Side-chain edits in a minibinder against a bacterial macro domain-containing protein

A loop proline marked the binding site on the target, a bacterial macro domain-containing protein. Near it lay two acidic strand residues and a second loop bearing leucines and a valine. All structures and binding changes described here were computed, not measured.

Target sequence: MTIEFVQGDLLDAPVEALVNAVNTVGVMGKGIALQFKNRFPQNMAAYSKACKSGLVNVGKVYVTETNLLVGPRWIINFPTKKHWRDNSQIEWIELGLQDLKSFIMRNAVKSIAIPALGAGNGGLDWRKQVKPIVAAALADLKEIDILVYEPLATG

Starting binder, 91 residues: MSFEEVIKARQEQVRLLEDLLAGSRRAHREAVERHRREGTEASGRRARAKLRLVIFFGRNLERYRRAVPANPRGAVPSEAEVAALRRVGRQ

Co-folded model of the target and the binder:
Amino acid sequence: MTIEFVQGDLLDAPVEALVNAVNTVGVMGKGIALQFKNRFPQNMAAYSKACKSGLVNVGKVYVTETNLLVGPRWIINFPTKKHWRDNSQIEWIELGLQDLKSFIMRNAVKSIAIPALGAGNGGLDWRKQVKPIVAAALADLKEIDILVYEPLATG
Amino acid sequence: MSFEEVIKARQEQVRLLEDLLAGSRRAHREAVERHRREGTEASGRRARAKLRLVIFFGRNLERYRRAVPANPRGAVPSEAEVAALRRVGRQ
């Protein structure tokens, strides 16, 4: 089994690539995106500039390298919304996952941590809608260590 | 930062990674033994999680040792980077 569903702090995942859920406007203001802004300011700067240039669009990932001597190599900005006030759409998650798979294969990514794409602030149902889509889309990635971080259960 | 300070900082970073790797190897052995006794999905997930740390710290140690930066000062991780490694090691 190459996919494991876990809980915890994605930013501390022991992996090569961290996926960040973003909008296409260029703001990392809440939730996990705010944590990415604070932790990886070079990624934030590049992402913001790319958004202004129209290079960040739903259905495609926008990737930066950290250039860290230790820790993750890639930050993969995955658009789940157009504007932060909007809801996510399942189609954007499906298309983004196909582009994510292409990046993984082209770059020989061996380990990756993925958040609950579109489910938190995006309004999609994690268990009924997003989780099955993520599992199905990534099922054929053999020999890749995939950690999918689920939303925390209340209580 | 002087040349001597860079060498010392690099040695300290290698020692940190070696300690984290050794600790993760011990934790992995313990988790495997526990899983052998318990045989649950939770104990299996724990053992896989500890193996993941072994692989992560092993690869980071190898990468760090091979890194001979053109700028020696760039071979010293920030305090934030060190703190992140320690947080990962506590998982």

On the binder's second helix, L53 and F56 rested on that proline, target P14, while R48 and R52 paired with target acids. Binder N60, R63 and Y64 met the target's L68–G71 loop, and the third helix reached both this loop and target D12. Each variant was made from and compared with the incumbent, the best design so far. Edits were carried forward only where stated.

R65L made predicted binding stronger and entered the incumbent. Neither arginine nor leucine at this second-helix position made steady contact with the target, so the contacts did not explain the gain.

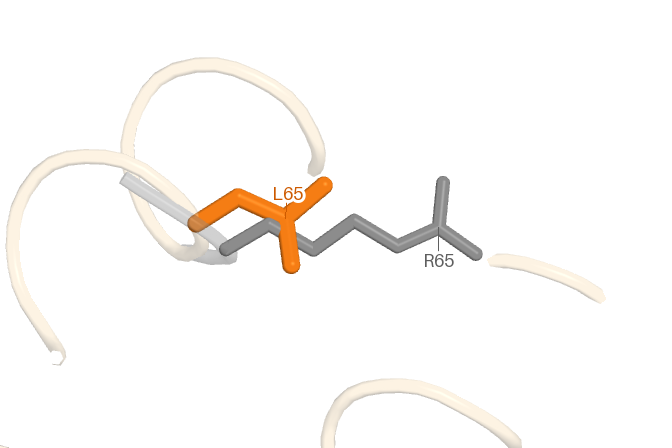
Binder edit R65L, with the old side chain gray and the new orange; target residues, otherwise blue, are too distant to appear. Only one of the repeated predictions is pictured each time, with dashes for its possible hydrogen bonds; a bond that most other predictions lack is treated as absent in the text.

The variant combining R52W and L85V was predicted to be sharply affinity-lowering. Binder R52 had formed salt bridges with target E4 and D145 and lain against L147, while third-helix L85 had touched target V70. The variant could not be placed reliably. Putting a bulky, neutral ring beside two acids was a plausible cause, although the shorter valine may have contributed.

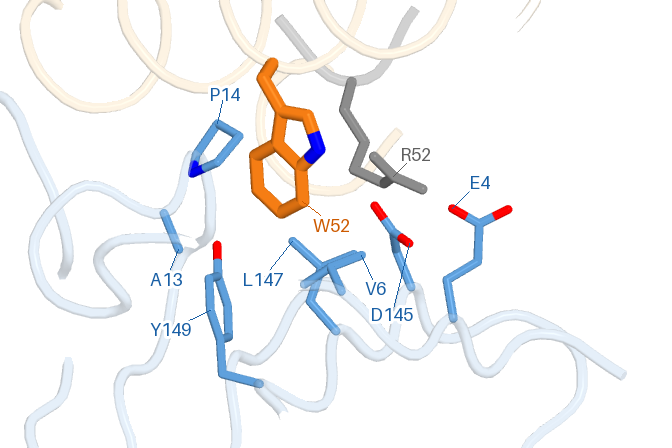
R52W laid onto the earlier pose, with target residues including E4, P14, D145 and L147.

For A84F, binding was expected to fall. The third-helix alanine had only grazed target R39, whereas phenylalanine reached D12, G71 and P72. Other contacts formed as well, but binder V88 lost target D12. More contact did not by itself mean a better design.

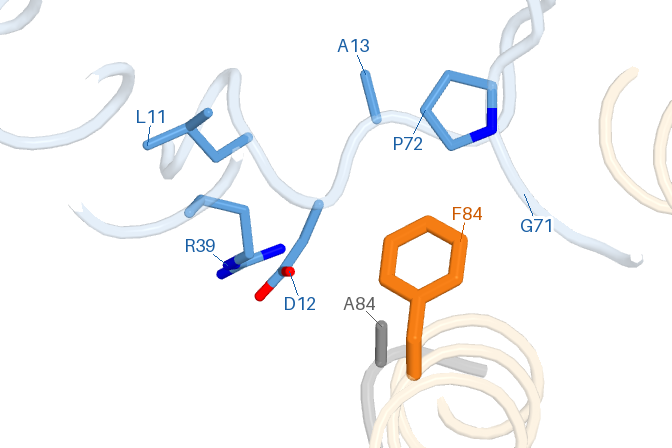
A84F beside target D12, R39, G71 and P72.

In the predictions, R52K with V76D appeared to compromise binding severely. No dependable pose emerged. Lysine kept the charge of binder R52, but perhaps could not span target E4 and D145 as arginine's broad guanidinium group had. Alternatively, aspartate in the binder's loop may have been poorly suited near hydrophobic target L69, which V76 had brushed.

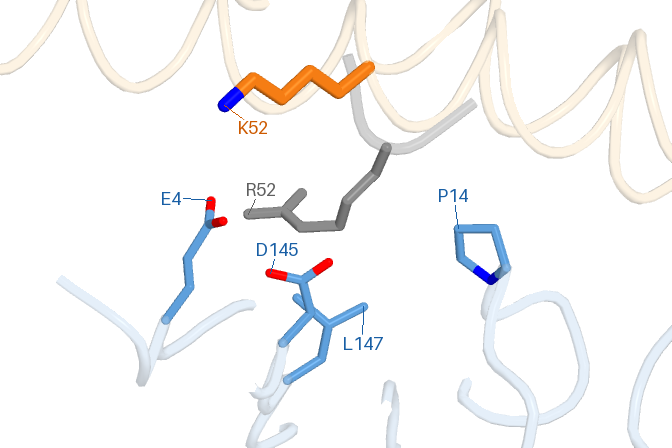
R52K with target E4, P14, D145 and L147.

P77M made modelled binding weaker. This proline in the binder's loop had rested on target L69, while methionine found no lasting partner. Binder V88 also lost target P14, and contacts gained by binder R52 and F56 apparently did not compensate.

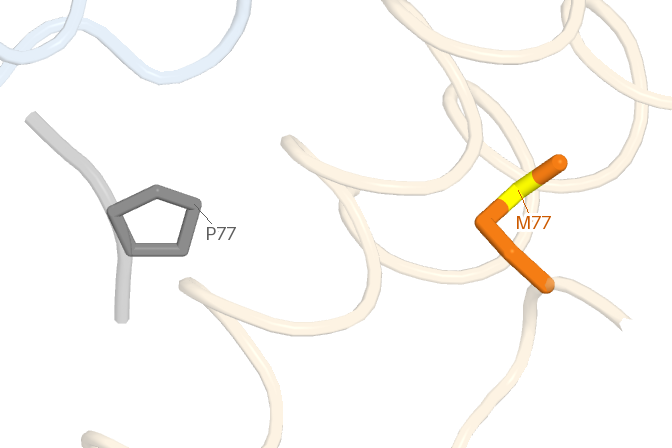
P77M, with the old binder laid onto the new pose and no target residue near enough to draw.

Variant N60V was computed to be strongly affinity-lowering. On the second helix, asparagine had lain against target V70 and hydrogen-bonded to the backbone of G71. Valine, whose side chain cannot form that bond, merely skimmed target L69, and binder Y64 lost V70. This suggested that the hydrophobic target loop also needed a polar partner for its backbone.

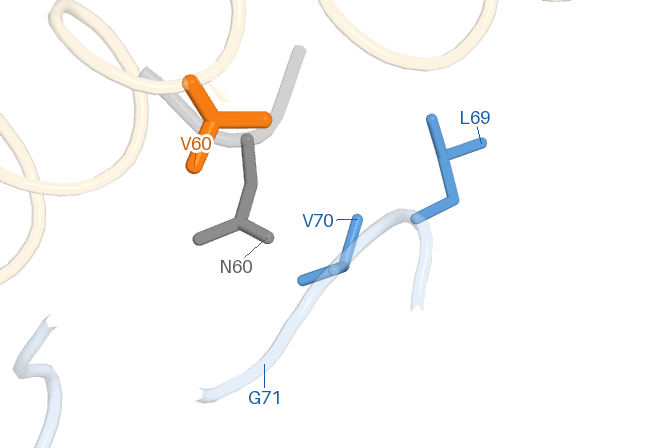
N60V beside target L69, V70 and G71.

For R46E with A84F, binding was expected to rise, and both edits joined the incumbent. Binder F84 settled against target D12 and G71, while binder V88 lost P14. Because A84F alone had fared worse, the difference pointed to R46E, at least in this pairing. Second-helix position 46 had no steady target contact before or after, so its effect was presumably indirect.

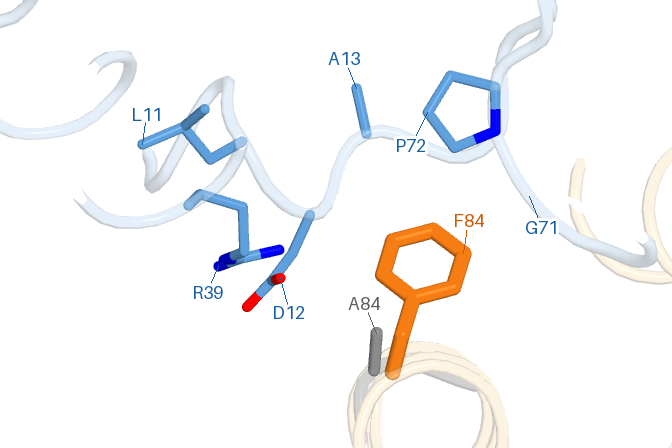
A84F, made alongside R46E, with target D12, R39, G71 and P72.

G44A appeared neutral for predicted binding. Alanine generally favors a helix more than glycine does, but neither engaged the target from this second-helix position, and no benefit showed.

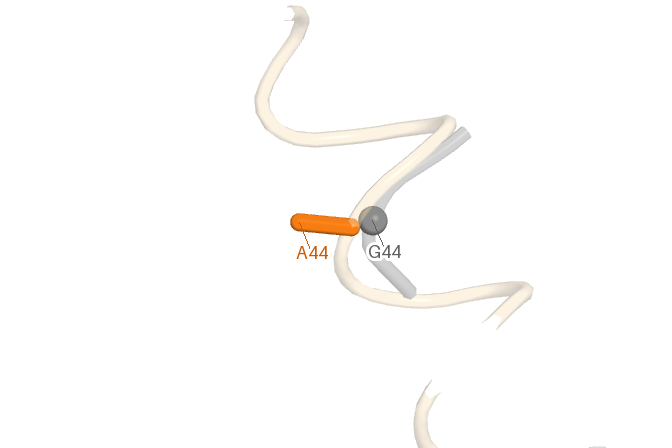
G44A, with no target residue close enough to draw.

F56I made predicted binding much weaker. Isoleucine still touched target P14 and V15, as phenylalanine had, but the pose shifted. Binder N60 lost target V70, and binder R63 and F84 lost G71, while new contacts included binder L17 on target L69. The β-branched side chain may have seated the second helix differently from the flat ring.

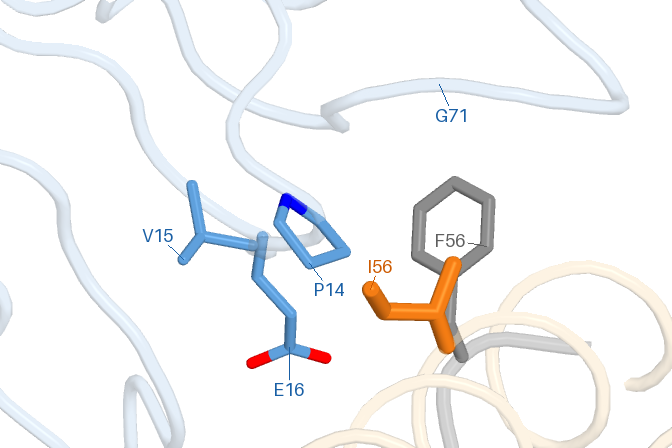
F56I, with the old binder laid onto the new pose, beside target P14, V15, E16 and G71.

The variant pairing P69A with P77M was predicted to be affinity-enhancing and became the incumbent. Binder P77 had by then no steady contact, whereas M77 lay against target L69 and V70, a good hydrophobic match. Binder position 69 stayed off the target, but removing a helical proline may have helped position the following loop. P77M alone had fared worse in an earlier incumbent, so neither edit could take sole credit.

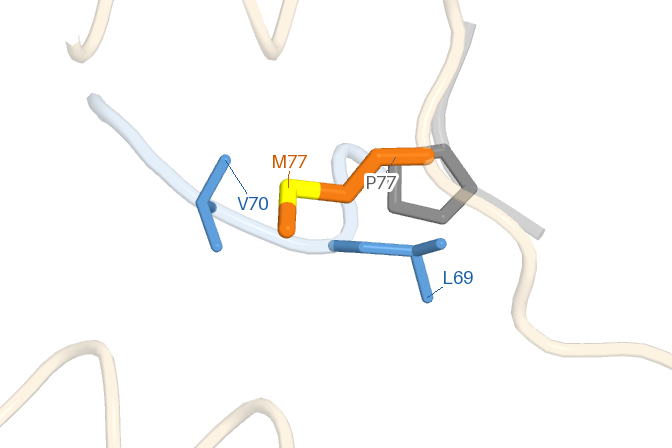
P77M beside target L69 and V70.

For R59M, binding was expected to hold. The second-helix arginine had leaned on target K110; methionine touched E16 instead, and binder R52 gained a salt bridge to target D145. The K110 contact therefore seemed replaceable.

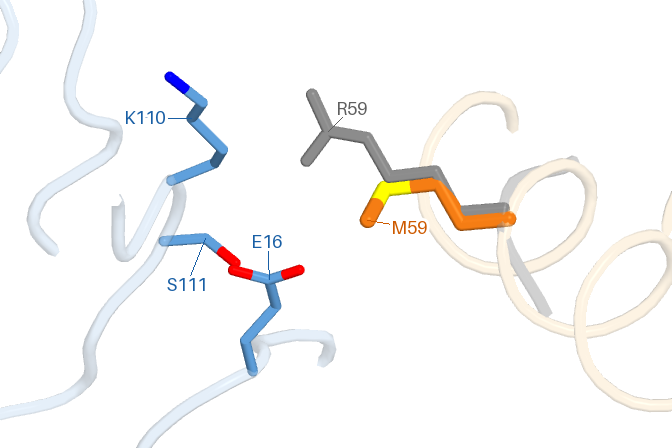
R59M with target E16, K110 and S111.

As modelled, R48Y with Y64A appeared to compromise binding greatly. Binder position 48 exchanged its salt bridge to target E4 for contact with M1, and position 64 lost its hold on target L69. Binder R52 gained salt bridges to E4 and D145, while F84 lost target P72. Either second-helix edit could have driven the decline.

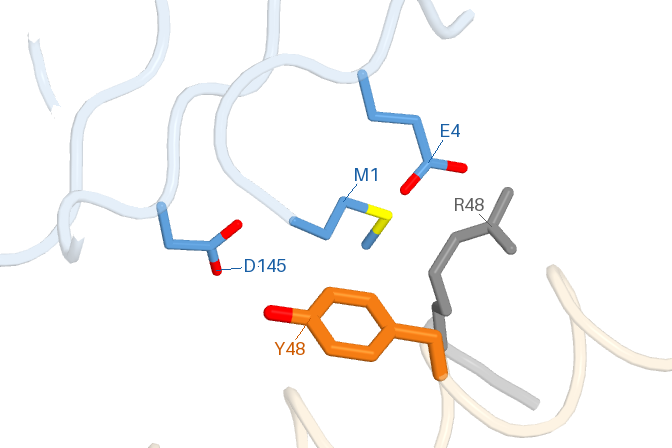
R48Y with target M1, E4 and D145.

E62A with F84A made predicted binding essentially no different. Second-helix position 62 was off the interface in both forms. Removing the ring at binder position 84 gave up target D12, G71 and P72, although binder F56 picked up G71. The ring thus seemed dispensable in this setting.

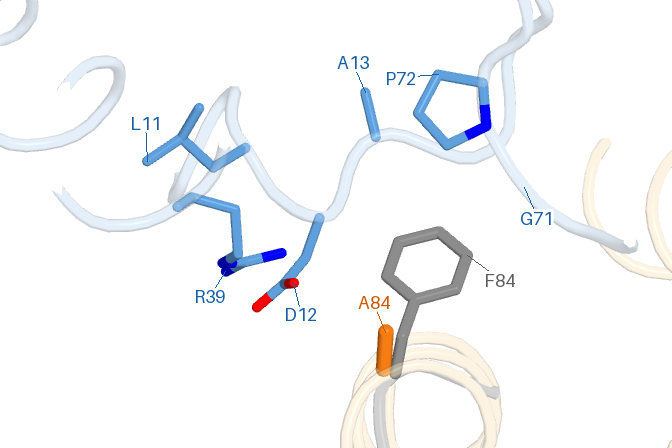
F84A beside target D12, R39, G71 and P72.

Variant E81L was computed to be affinity-preserving. The third-helix glutamate had touched target L68 and V70 and hydrogen-bonded to the L69 backbone. Leucine kept only V70, but new packing of binder F56 on target G71 and binder Y64 on V70 may have offset the loss.

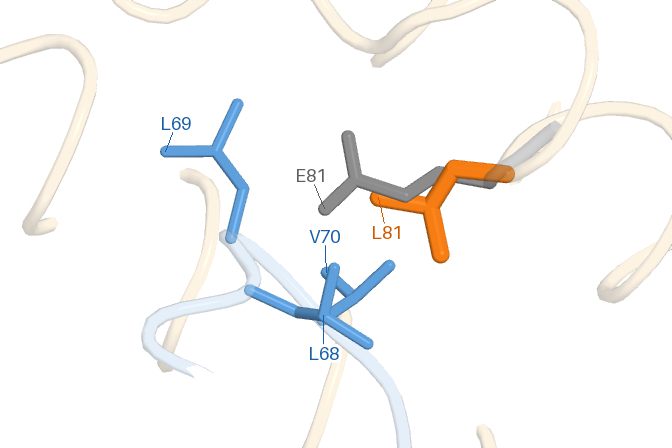
E81L with target L68, L69 and V70.

For G58A with F84H, binding was expected to stay about level. Second-helix position 58 engaged no target residue either way. Histidine retained only target P72 among the phenylalanine's partners, while binder R52 gained a salt bridge to target E4 and binder V88 reached P14. Position 84 again looked tolerant.

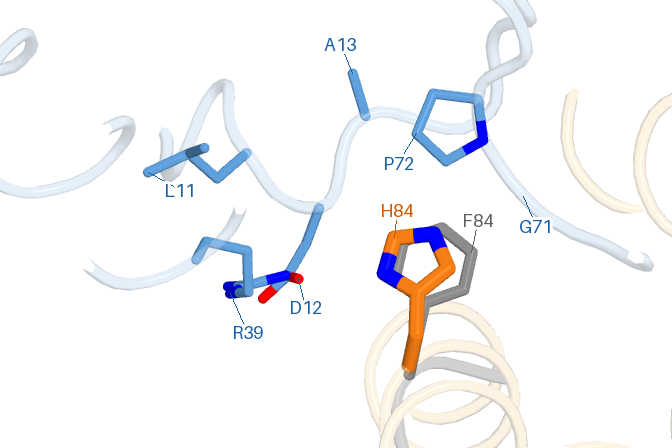
F84H beside target D12, R39, G71 and P72.

Y64A with A67L appeared to compromise predicted binding heavily. Alanine abandoned the tyrosine's contact with target L69, and leucine, a helical turn away, only brushed that residue, as A67 had. Binder E81 gained loop contacts, but F56 lost target V15, R59 lost K110, and N60 lost its bond to G71. Both variants containing Y64A had fared far worse, implicating the tyrosine without isolating it.

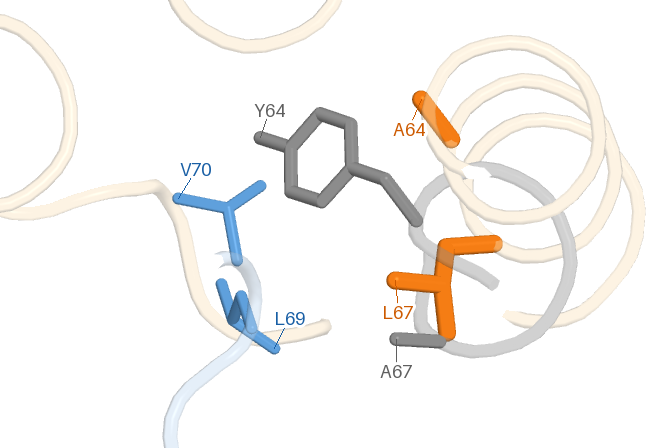
Y64A and A67L with target L69 and V70.

F56A made modelled binding weaker. Alanine kept target P14 but no longer reached V15, suggesting that it covered too little of this hydrophobic patch. The penalty was smaller than isoleucine's had been in an earlier incumbent, so shape probably mattered as well as size.

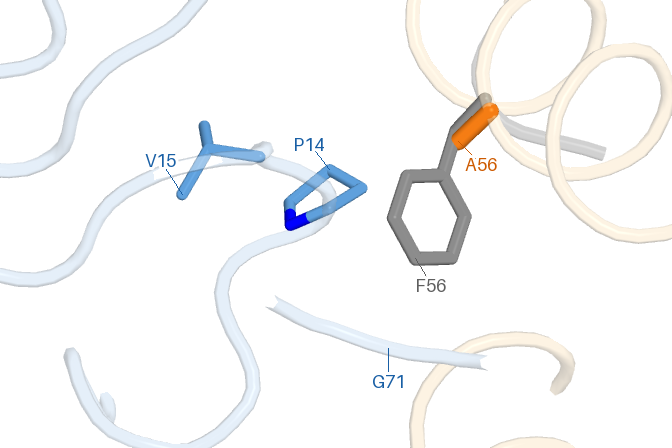
F56A beside target P14, V15 and G71.

Variant V76S was predicted to preserve affinity. Valine and serine alike only grazed target L69 from the binder's loop, so there was probably little packing to lose. Binder E81 gained a hydrogen bond to the backbone of target V70.

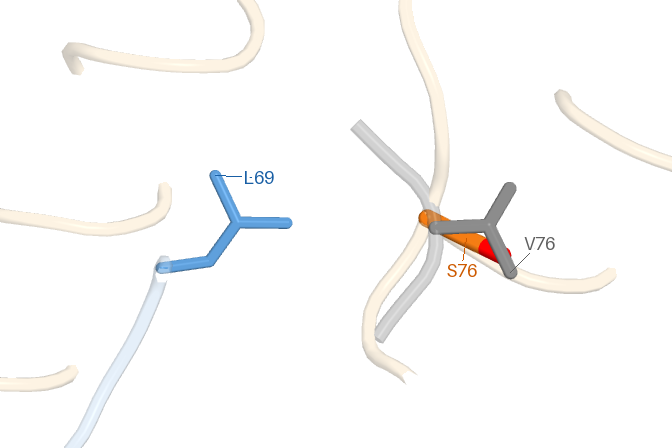
V76S beside target L69.

The best design overall carried R46E, R65L, P69A, P77M and A84F. Its predicted binding was far better than that of the start, and its interface was modelled with confidence.

Final sequence: MSFEEVIKARQEQVRLLEDLLAGSRRAHREAVERHRREGTEASGREARAKLRLVIFFGRNLERYLRAVAANPRGAVMSEAEVAFLRRVGRQ

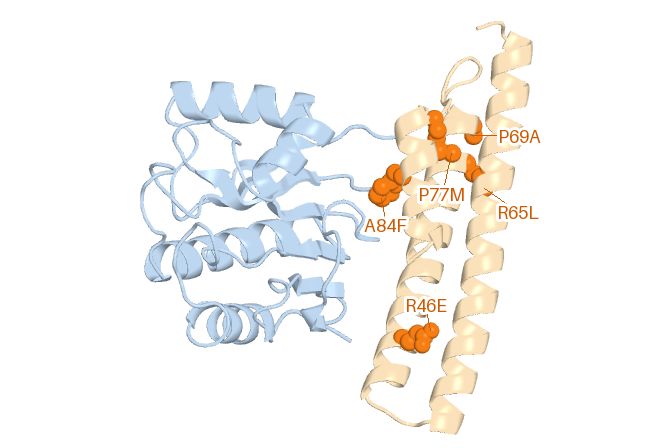
The whole final complex, with the target pale blue, the binder pale orange and side chains that differ from the start as orange spheres.

Taken together, the predictions favored an aromatic ring at binder position 56 over target P14 and V15, and a hydrogen-bonding side chain such as asparagine at 60 for the backbone of target G71. Single edits supported both. Paired edits suggested, less firmly, keeping arginines at binder positions 48 and 52 near target E4 and D145, and tyrosine at 64 against L69. The favored design also placed binder R63 along the target loop's backbone, L53 on P14, L85 on V70 and R87 against D12, though none was tested alone. Methionine at 77 covered target L69 and V70, but was favored only in the variant that also carried P69A.

Binder positions 59, 81 and 84 tolerated some substitution, and every improving variant included an edit away from the interface. The predictions argued against a small or β-branched side chain at 56, valine at 60, and adding bulk merely to gain contacts.